User: The target is a DUF2470 domain-containing protein from Actinomycetes.

Target sequence: MNDDHADDALLICRVLGGQPDAQRAVTHGLDSEAMHFTAWTGATSVEVSVPFDEPVHERPQLRLAVVRLHDRACDAAGLPRRAH

Starting antibody Fv, numbered sequentially along each chain: VH: QVQLVQSGAEVKKPGASVKVSCKASGYSFKVFFLHWVRQAPGQGLEWMGTIFPFNGKTNYAQKFQGRVSMTRDTSTSTVYMELSSLRYEDTAVYYCAREKIGSDPSSGEYFVAGLGYWGQGTLVTVSS VL: QSVLTQPASVSGSPGQSITISCTGTSSDVDLLDDVSWYQQHPGKAPKLMIYEVSNRPSGVSSRFSGSKSGNTASLTISGLQAEDEADYYCFSRASTGIFVFGGGTKLTVL

Advisor: All structures and binding outcomes here are computed predictions, not assay results.

User: What comes of mutating heavy asparagine 59 to histidine, heavy glutamate 99 to aspartate and light phenylalanine 99 to glutamine?

Advisor: The calculation strongly disfavors this design, so the start remains the parent sequence. There, heavy Asn59 hydrogen-bonds to target Asp21, heavy Glu99 forms a salt bridge with target Arg14, and light Phe99 grazes target Gln23. The mutant has no reliable pose, though the shorter aspartate may struggle to reach the arginine.

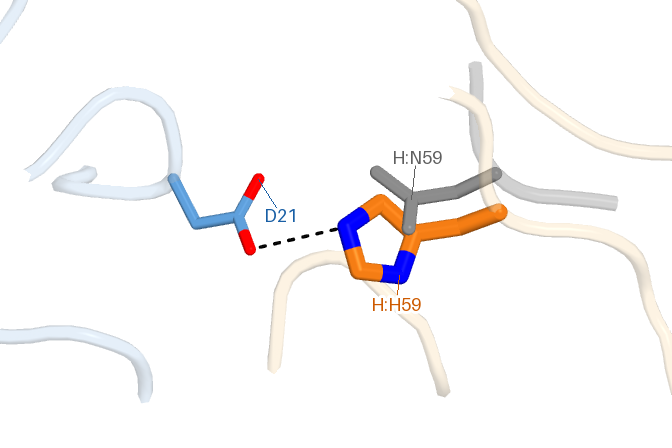
Heavy asparagine 59 to histidine near target Asp21, with the old side chain gray, the new orange and the target blue. In every panel, a dashed line is a polar contact in that particular model; some don't hold up in repeat predictions, and the text doesn't count them.

User: And heavy tyrosine 110 to leucine, light arginine 93 to glutamate and light phenylalanine 99 to serine?

Advisor: These are expected to reduce affinity sharply and are dropped. Heavy Tyr110 ordinarily rests on target Asp8 and pairs backbones with target Ala25, while light Arg93 meets target Gly42. The new complex is too uncertain to show which mutation matters.

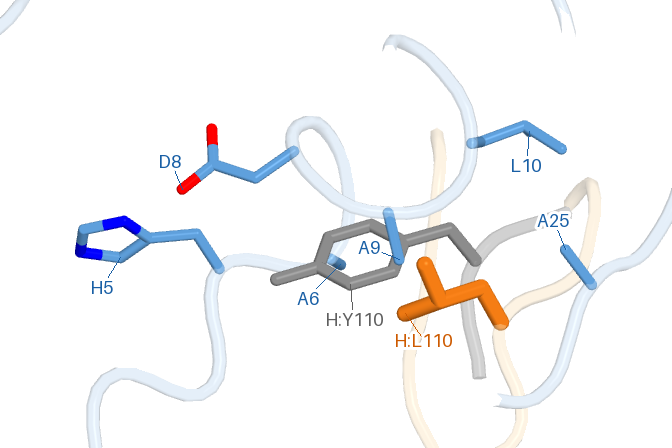
Heavy tyrosine 110 to leucine near target Asp8 and Ala25.

User: On the light chain, what about aspartate 28 to glutamate, leucine 31 to phenylalanine and arginine 93 to tyrosine?

Advisor: Predicted affinity is about unchanged, and the parent sequence stays. Light Tyr93 keeps target Gly42 and adds Gln23 and Thr41, but heavy Tyr110 loses target Asp8, perhaps offsetting that. Neither light Glu28 nor Phe31 makes steady contact.

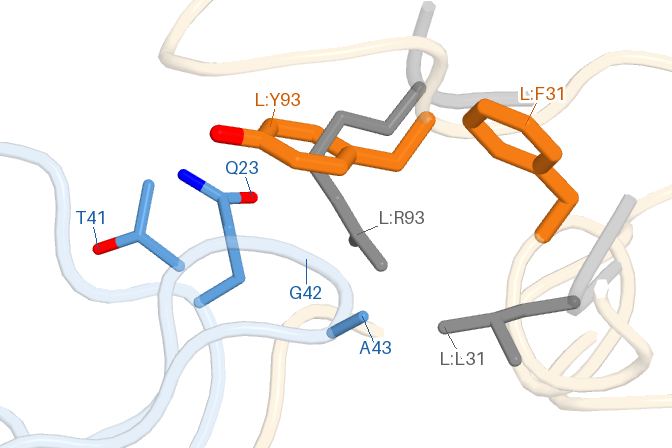
Light arginine 93 to tyrosine and leucine 31 to phenylalanine near target Gln23, Thr41 and Gly42.

User: On the heavy chain, lysine 30 to leucine, phenylalanine 32 to tyrosine and phenylalanine 33 to threonine?

Advisor: This design is favored by the calculation and becomes the parent sequence. Heavy Leu30 settles against target Ala77, which lysine only brushed, a plausible hydrophobic gain. Heavy Tyr32 trades packing on target Ala6 for slight contact with Asp3 through His5, and heavy Thr33 largely gives up the ring's contacts with target Arg14 and Pro20. Elsewhere, heavy Glu109 adds packing on target Arg24, and light Thr96 a hydrogen bond to target Thr41. No single mutation can take the credit.

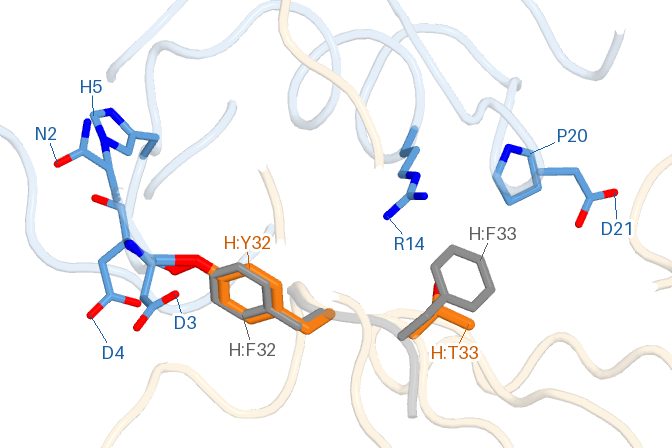
Heavy phenylalanine 32 to tyrosine and phenylalanine 33 to threonine near target His5, Arg14 and Pro20.

User: How do heavy threonine 33 to tyrosine and heavy phenylalanine 52 to leucine fare?

Advisor: They are strongly disfavored by the calculation and left behind. Heavy Phe52 covers target Arg14 and Pro20, beside the barely engaged heavy Thr33. Losing that flat ring may matter, but no dependable pose shows it.

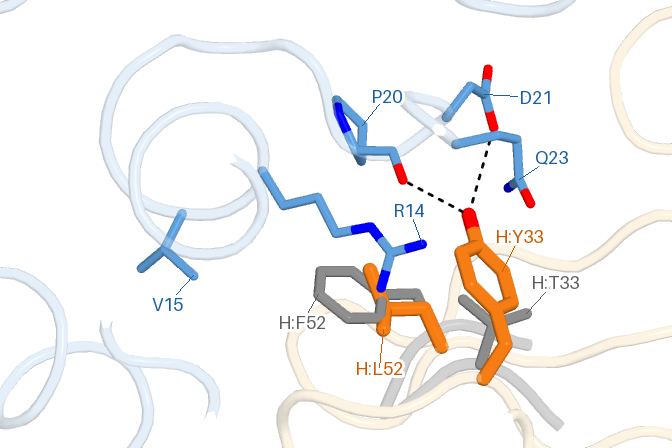
Heavy threonine 33 to tyrosine and phenylalanine 52 to leucine near target Arg14 and Pro20.

User: What about heavy valine 31 to isoleucine, light asparagine 55 to glutamate and light arginine 93 to proline?

Advisor: Together they are expected to enhance affinity, and all carry forward. The larger heavy Ile31 retains target Leu11, Ala77 and Leu79 and reaches His5, possibly filling this mostly hydrophobic patch better, although heavy Ser28 loosens from target Leu79. Light Glu55 makes no steady contact. Light Pro93 gives up target Thr41 and Gly42, while light Thr96 takes over hydrogen bonding to that threonine's backbone. Light Asp34 gains a salt bridge with target Arg24.

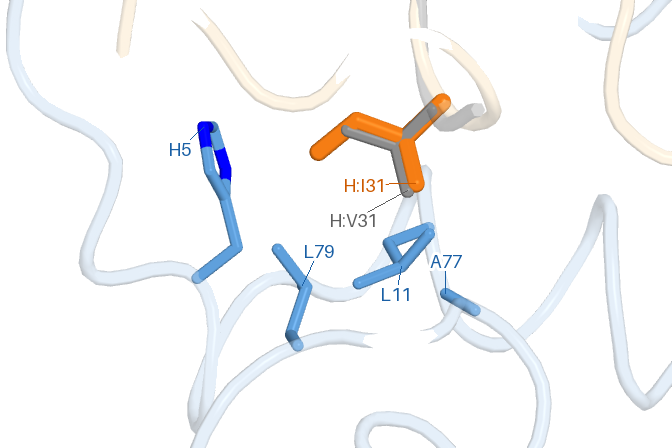
Heavy valine 31 to isoleucine near target His5, Leu11, Ala77 and Leu79.

User: And heavy lysine 100 to methionine with heavy glycine 102 to glutamate?

Advisor: The calculation favors the pair, which joins the parent sequence. Neither position steadily touches the target, before or after. Between them, heavy Ile101 gains target His5 and Leu10, while heavy Ile31 loses target Ala77. The benefit may be indirect, through the shape of CDR-H3.

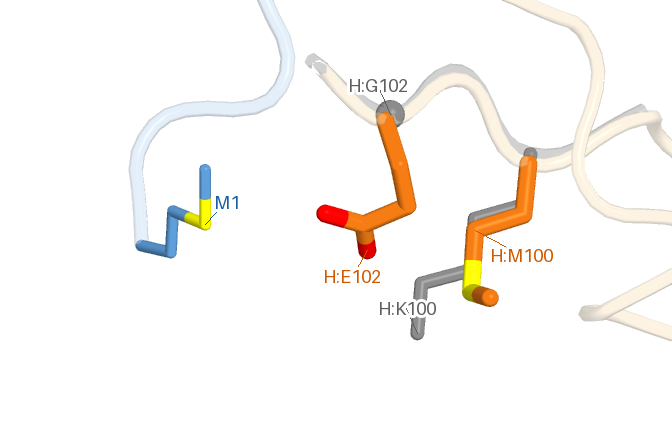
Heavy lysine 100 to methionine and glycine 102 to glutamate, with target Met1.

User: What does heavy threonine 33 to tyrosine do alongside heavy valine 112 to asparagine?

Advisor: It gives a design expected to reduce affinity, which is not kept. Heavy Tyr33 packs against target Arg14 and Pro20 and hydrogen-bonds to the proline's backbone. Heavy Asn112 keeps valine's contacts with target Gln23 and adds a hydrogen bond. However, heavy Ile101 loses target His5, and light Thr96 loses a hydrogen bond to target Thr41. The new bonds may not repay the cost of burying polar groups.

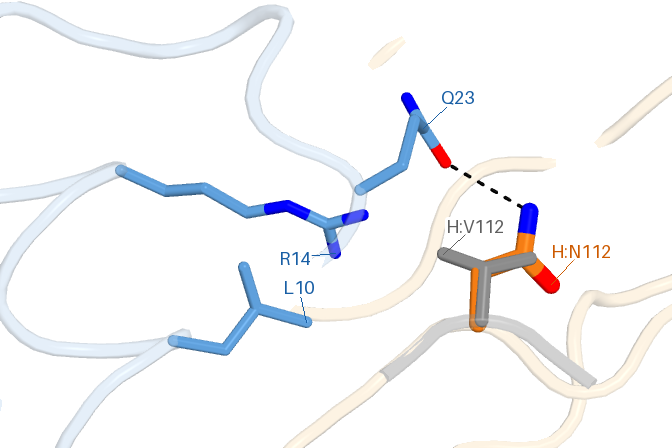
Heavy valine 112 to asparagine near target Leu10, Arg14 and Gln23.

User: How about heavy serine 28 to asparagine, heavy glutamate 109 to aspartate and light phenylalanine 99 to leucine?

Advisor: The calculation disfavors them, so the parent sequence stands. Heavy Asn28 gains packing on target Leu79. Heavy Asp109 keeps the salt bridge to target Arg24 but stops packing against it and Val26. Light Leu99 only skims target Gln23, where the ring lay snugly, and light Thr96 loses target Asp21 and the Thr41 backbone. Side-chain reach may therefore matter alongside charge.

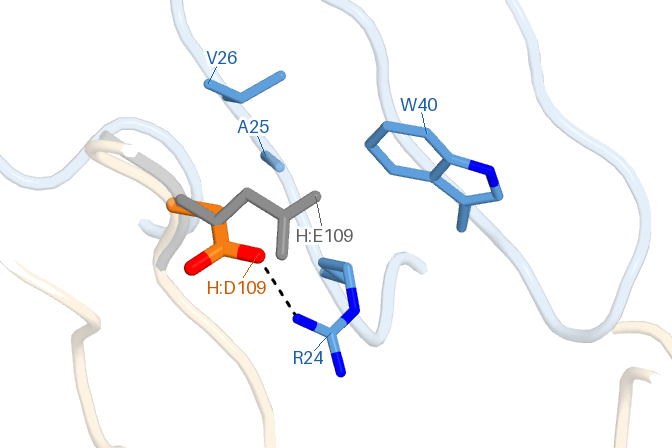
Heavy glutamate 109 to aspartate near target Arg24 and Val26.

User: And heavy phenylalanine 52 to isoleucine with light aspartate 34 to leucine?

Advisor: A large reduction in affinity is expected, and neither is kept. Heavy Ile52 holds target Pro20 but loses Arg14, whose flat, charged end suits an aromatic partner. Light Leu34 cannot form the salt bridge with target Arg24. Heavy-chain contacts with target His5 and Ala76 also disappear.

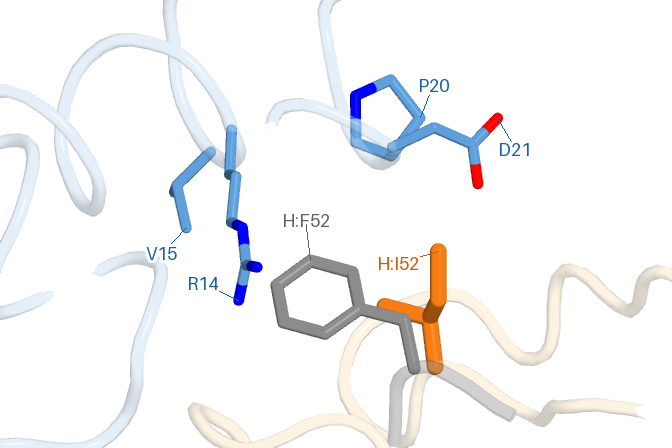
Heavy phenylalanine 52 to isoleucine near target Arg14 and Pro20.

User: What of heavy isoleucine 101 to leucine, heavy serine 107 to threonine and light aspartate 34 to serine?

Advisor: The calculation has no clear preference, leaving the parent sequence in place. Heavy Leu101 keeps target Leu10, though it and heavy Tyr32 lose target His5. Heavy Thr107 grazes target Val26, as serine did. Light Ser34 drops the salt bridge with target Arg24, suggesting that this bridge is dispensable and was not the previous design's main problem.

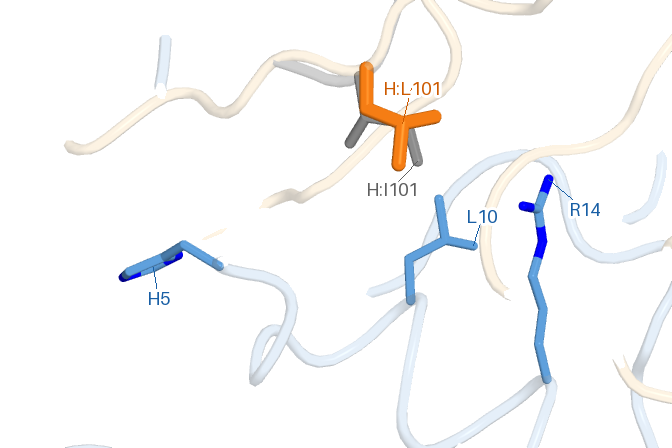
Heavy isoleucine 101 to leucine near target His5 and Leu10.

User: How do heavy valine 112 to isoleucine, heavy tyrosine 117 to phenylalanine and light glycine 97 to aspartate compare?

Advisor: This design is heavily disfavored by the calculation and set aside. Of the original residues, only heavy Val112 steadily engages the target, pairing backbones with target Gln23. Extra bulk could disturb that pairing, but the mutant cannot be placed reliably.

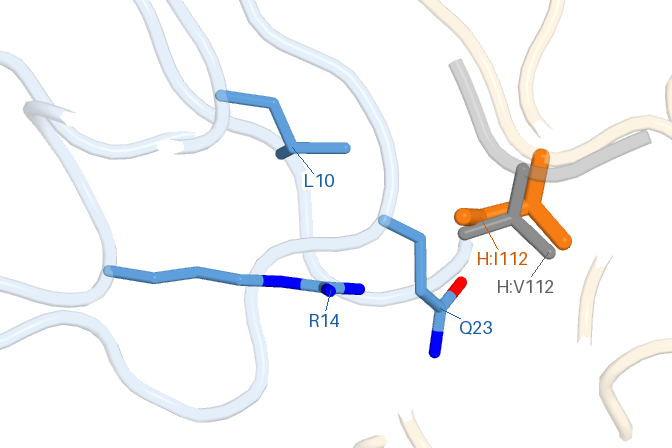
Heavy valine 112 to isoleucine near target Leu10, Arg14 and Gln23.

User: And heavy phenylalanine 111 to valine with light phenylalanine 99 to methionine?

Advisor: They are expected to reduce affinity greatly and are discarded. Heavy Val111 still meets target Arg24, whereas light Met99 loses target Gln23. Removing both rings may cost more than heavy Tyr32 gains from a new hydrogen bond to the backbone of target Asn2.

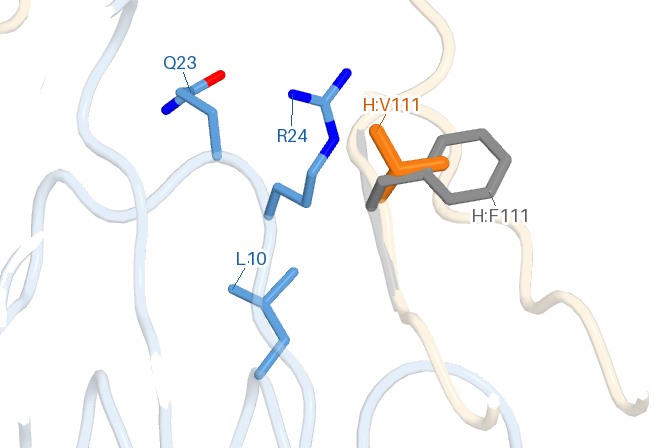
Heavy phenylalanine 111 to valine near target Gln23 and Arg24.

User: What about heavy phenylalanine 52 to glycine and heavy glycine 108 to leucine?

Advisor: The calculation strongly favors the parent sequence, which stays. Heavy Gly52 has no side chain to cover target Arg14 and Pro20. Heavy Leu108 merely brushes target Ala25 through Thr27, little more than glycine did. The missing ring is a likely cause, though the loop may also need glycine's flexibility.

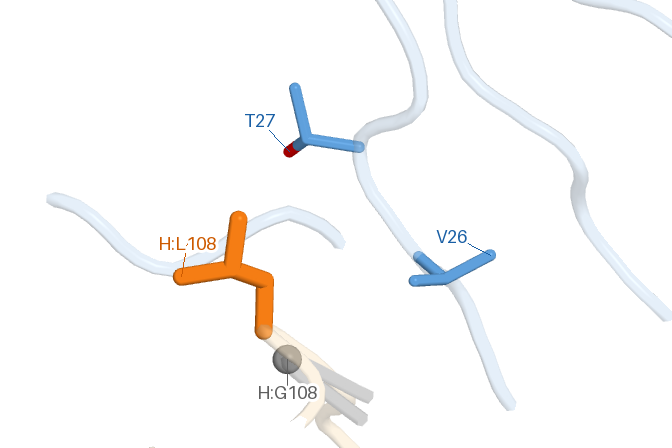
Heavy glycine 108 to leucine near target Val26 and Thr27.

User: What follows from heavy phenylalanine 54 to alanine, heavy lysine 57 to arginine and light glycine 97 to arginine?

Advisor: Expected affinity is much reduced, so none carries forward. Heavy Ala54 abandons target Val15, Ala76 and Ala77. Heavy Arg57 preserves the salt bridge to target Asp21 and light Arg97 adds another, while light Thr96 loses that aspartate and the backbone of target Thr41. Extra charge pairing apparently cannot make up for the lost packing.

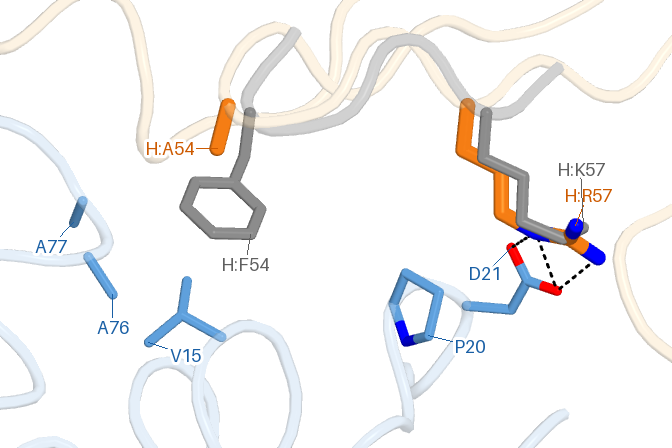
Heavy lysine 57 to arginine and phenylalanine 54 to alanine near target Val15, Asp21 and Ala77.

User: And heavy valine 112 to lysine with light glycine 97 to arginine?

Advisor: The pair is strongly disfavored by the calculation and dropped. No trustworthy pose emerges. A long, positive side chain may fit poorly where valine meets target Gln23, near target Arg14, but replacing the light-chain glycine could also contribute.

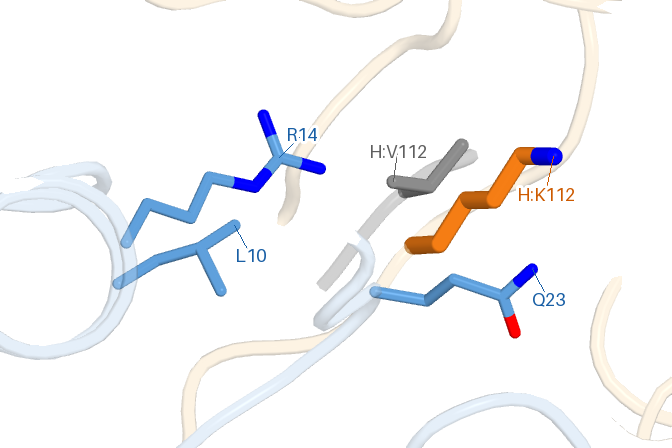
Heavy valine 112 to lysine near target Leu10, Arg14 and Gln23.

User: How about heavy threonine 33 to proline, heavy phenylalanine 52 to leucine and light threonine 96 to leucine?

Advisor: These are expected to reduce affinity substantially, and the parent sequence remains. The bound arrangement is uncertain. Still, the ring over target Arg14 is gone, light Leu96 lacks threonine's hydroxyl for bonding to target Thr41, and proline may distort CDR-H1.

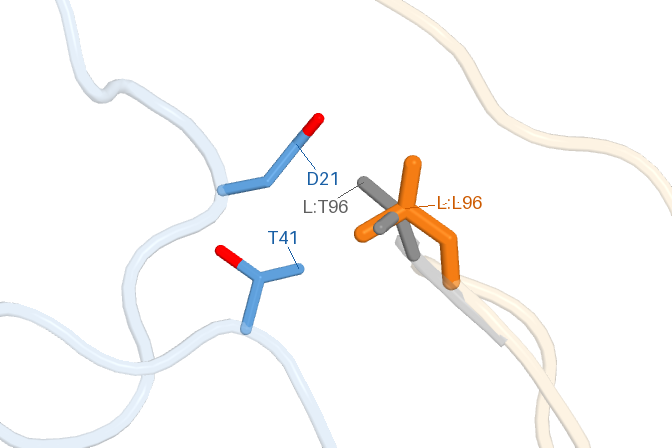
Light threonine 96 to leucine near target Asp21 and Thr41.

User: Which design is best overall?

Advisor: The calculation favors the current parent sequence, by a wide margin over the start, and models its interface confidently. It carries heavy Leu30, Ile31, Tyr32, Thr33, Met100 and Glu102, with light Glu55 and Pro93.

Final sequence: VH: QVQLVQSGAEVKKPGASVKVSCKASGYSFLIYTLHWVRQAPGQGLEWMGTIFPFNGKTNYAQKFQGRVSMTRDTSTSTVYMELSSLRYEDTAVYYCAREMIESDPSSGEYFVAGLGYWGQGTLVTVSS VL: QSVLTQPASVSGSPGQSITISCTGTSSDVDLLDDVSWYQQHPGKAPKLMIYEVSERPSGVSSRFSGSKSGNTASLTISGLQAEDEADYYCFSPASTGIFVFGGGTKLTVL

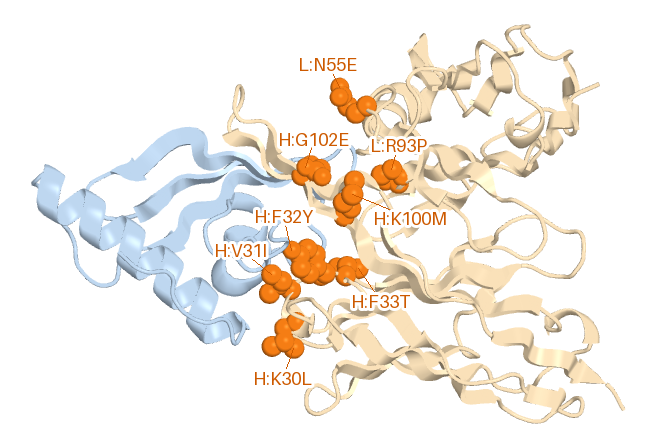
The final complex, with the target pale blue, the binder pale orange and mutated side chains as orange spheres.

User: What does this target want from a binder?

Advisor: The predictions favor hydrophobic residues at heavy 30, 31, 54 and 101 against the target surface formed by Leu10, Leu11, Val15, Ala77 and Leu79. They favor aromatic rings at heavy 52, heavy 111 and light 99, against target Arg14, Arg24 and Gln23 respectively. The preferred polar partners are heavy Glu99 for target Arg14, heavy Glu109 and light Glu52 for target Arg24, heavy Lys57 and Asn59 for target Asp21, and light Thr96 for target Thr41. Heavy Tyr110 and a compact Val112 pair backbones with the target strand at Ala25 and Gln23.

Since the mutations come in groups, each preference is an inference. The predictions nonetheless argue against removing the rings at heavy 52, 54 and 111 or light 99, shortening heavy Glu99 or Glu109, replacing heavy Val112 or light Gly97, and trading packing for extra polar contacts.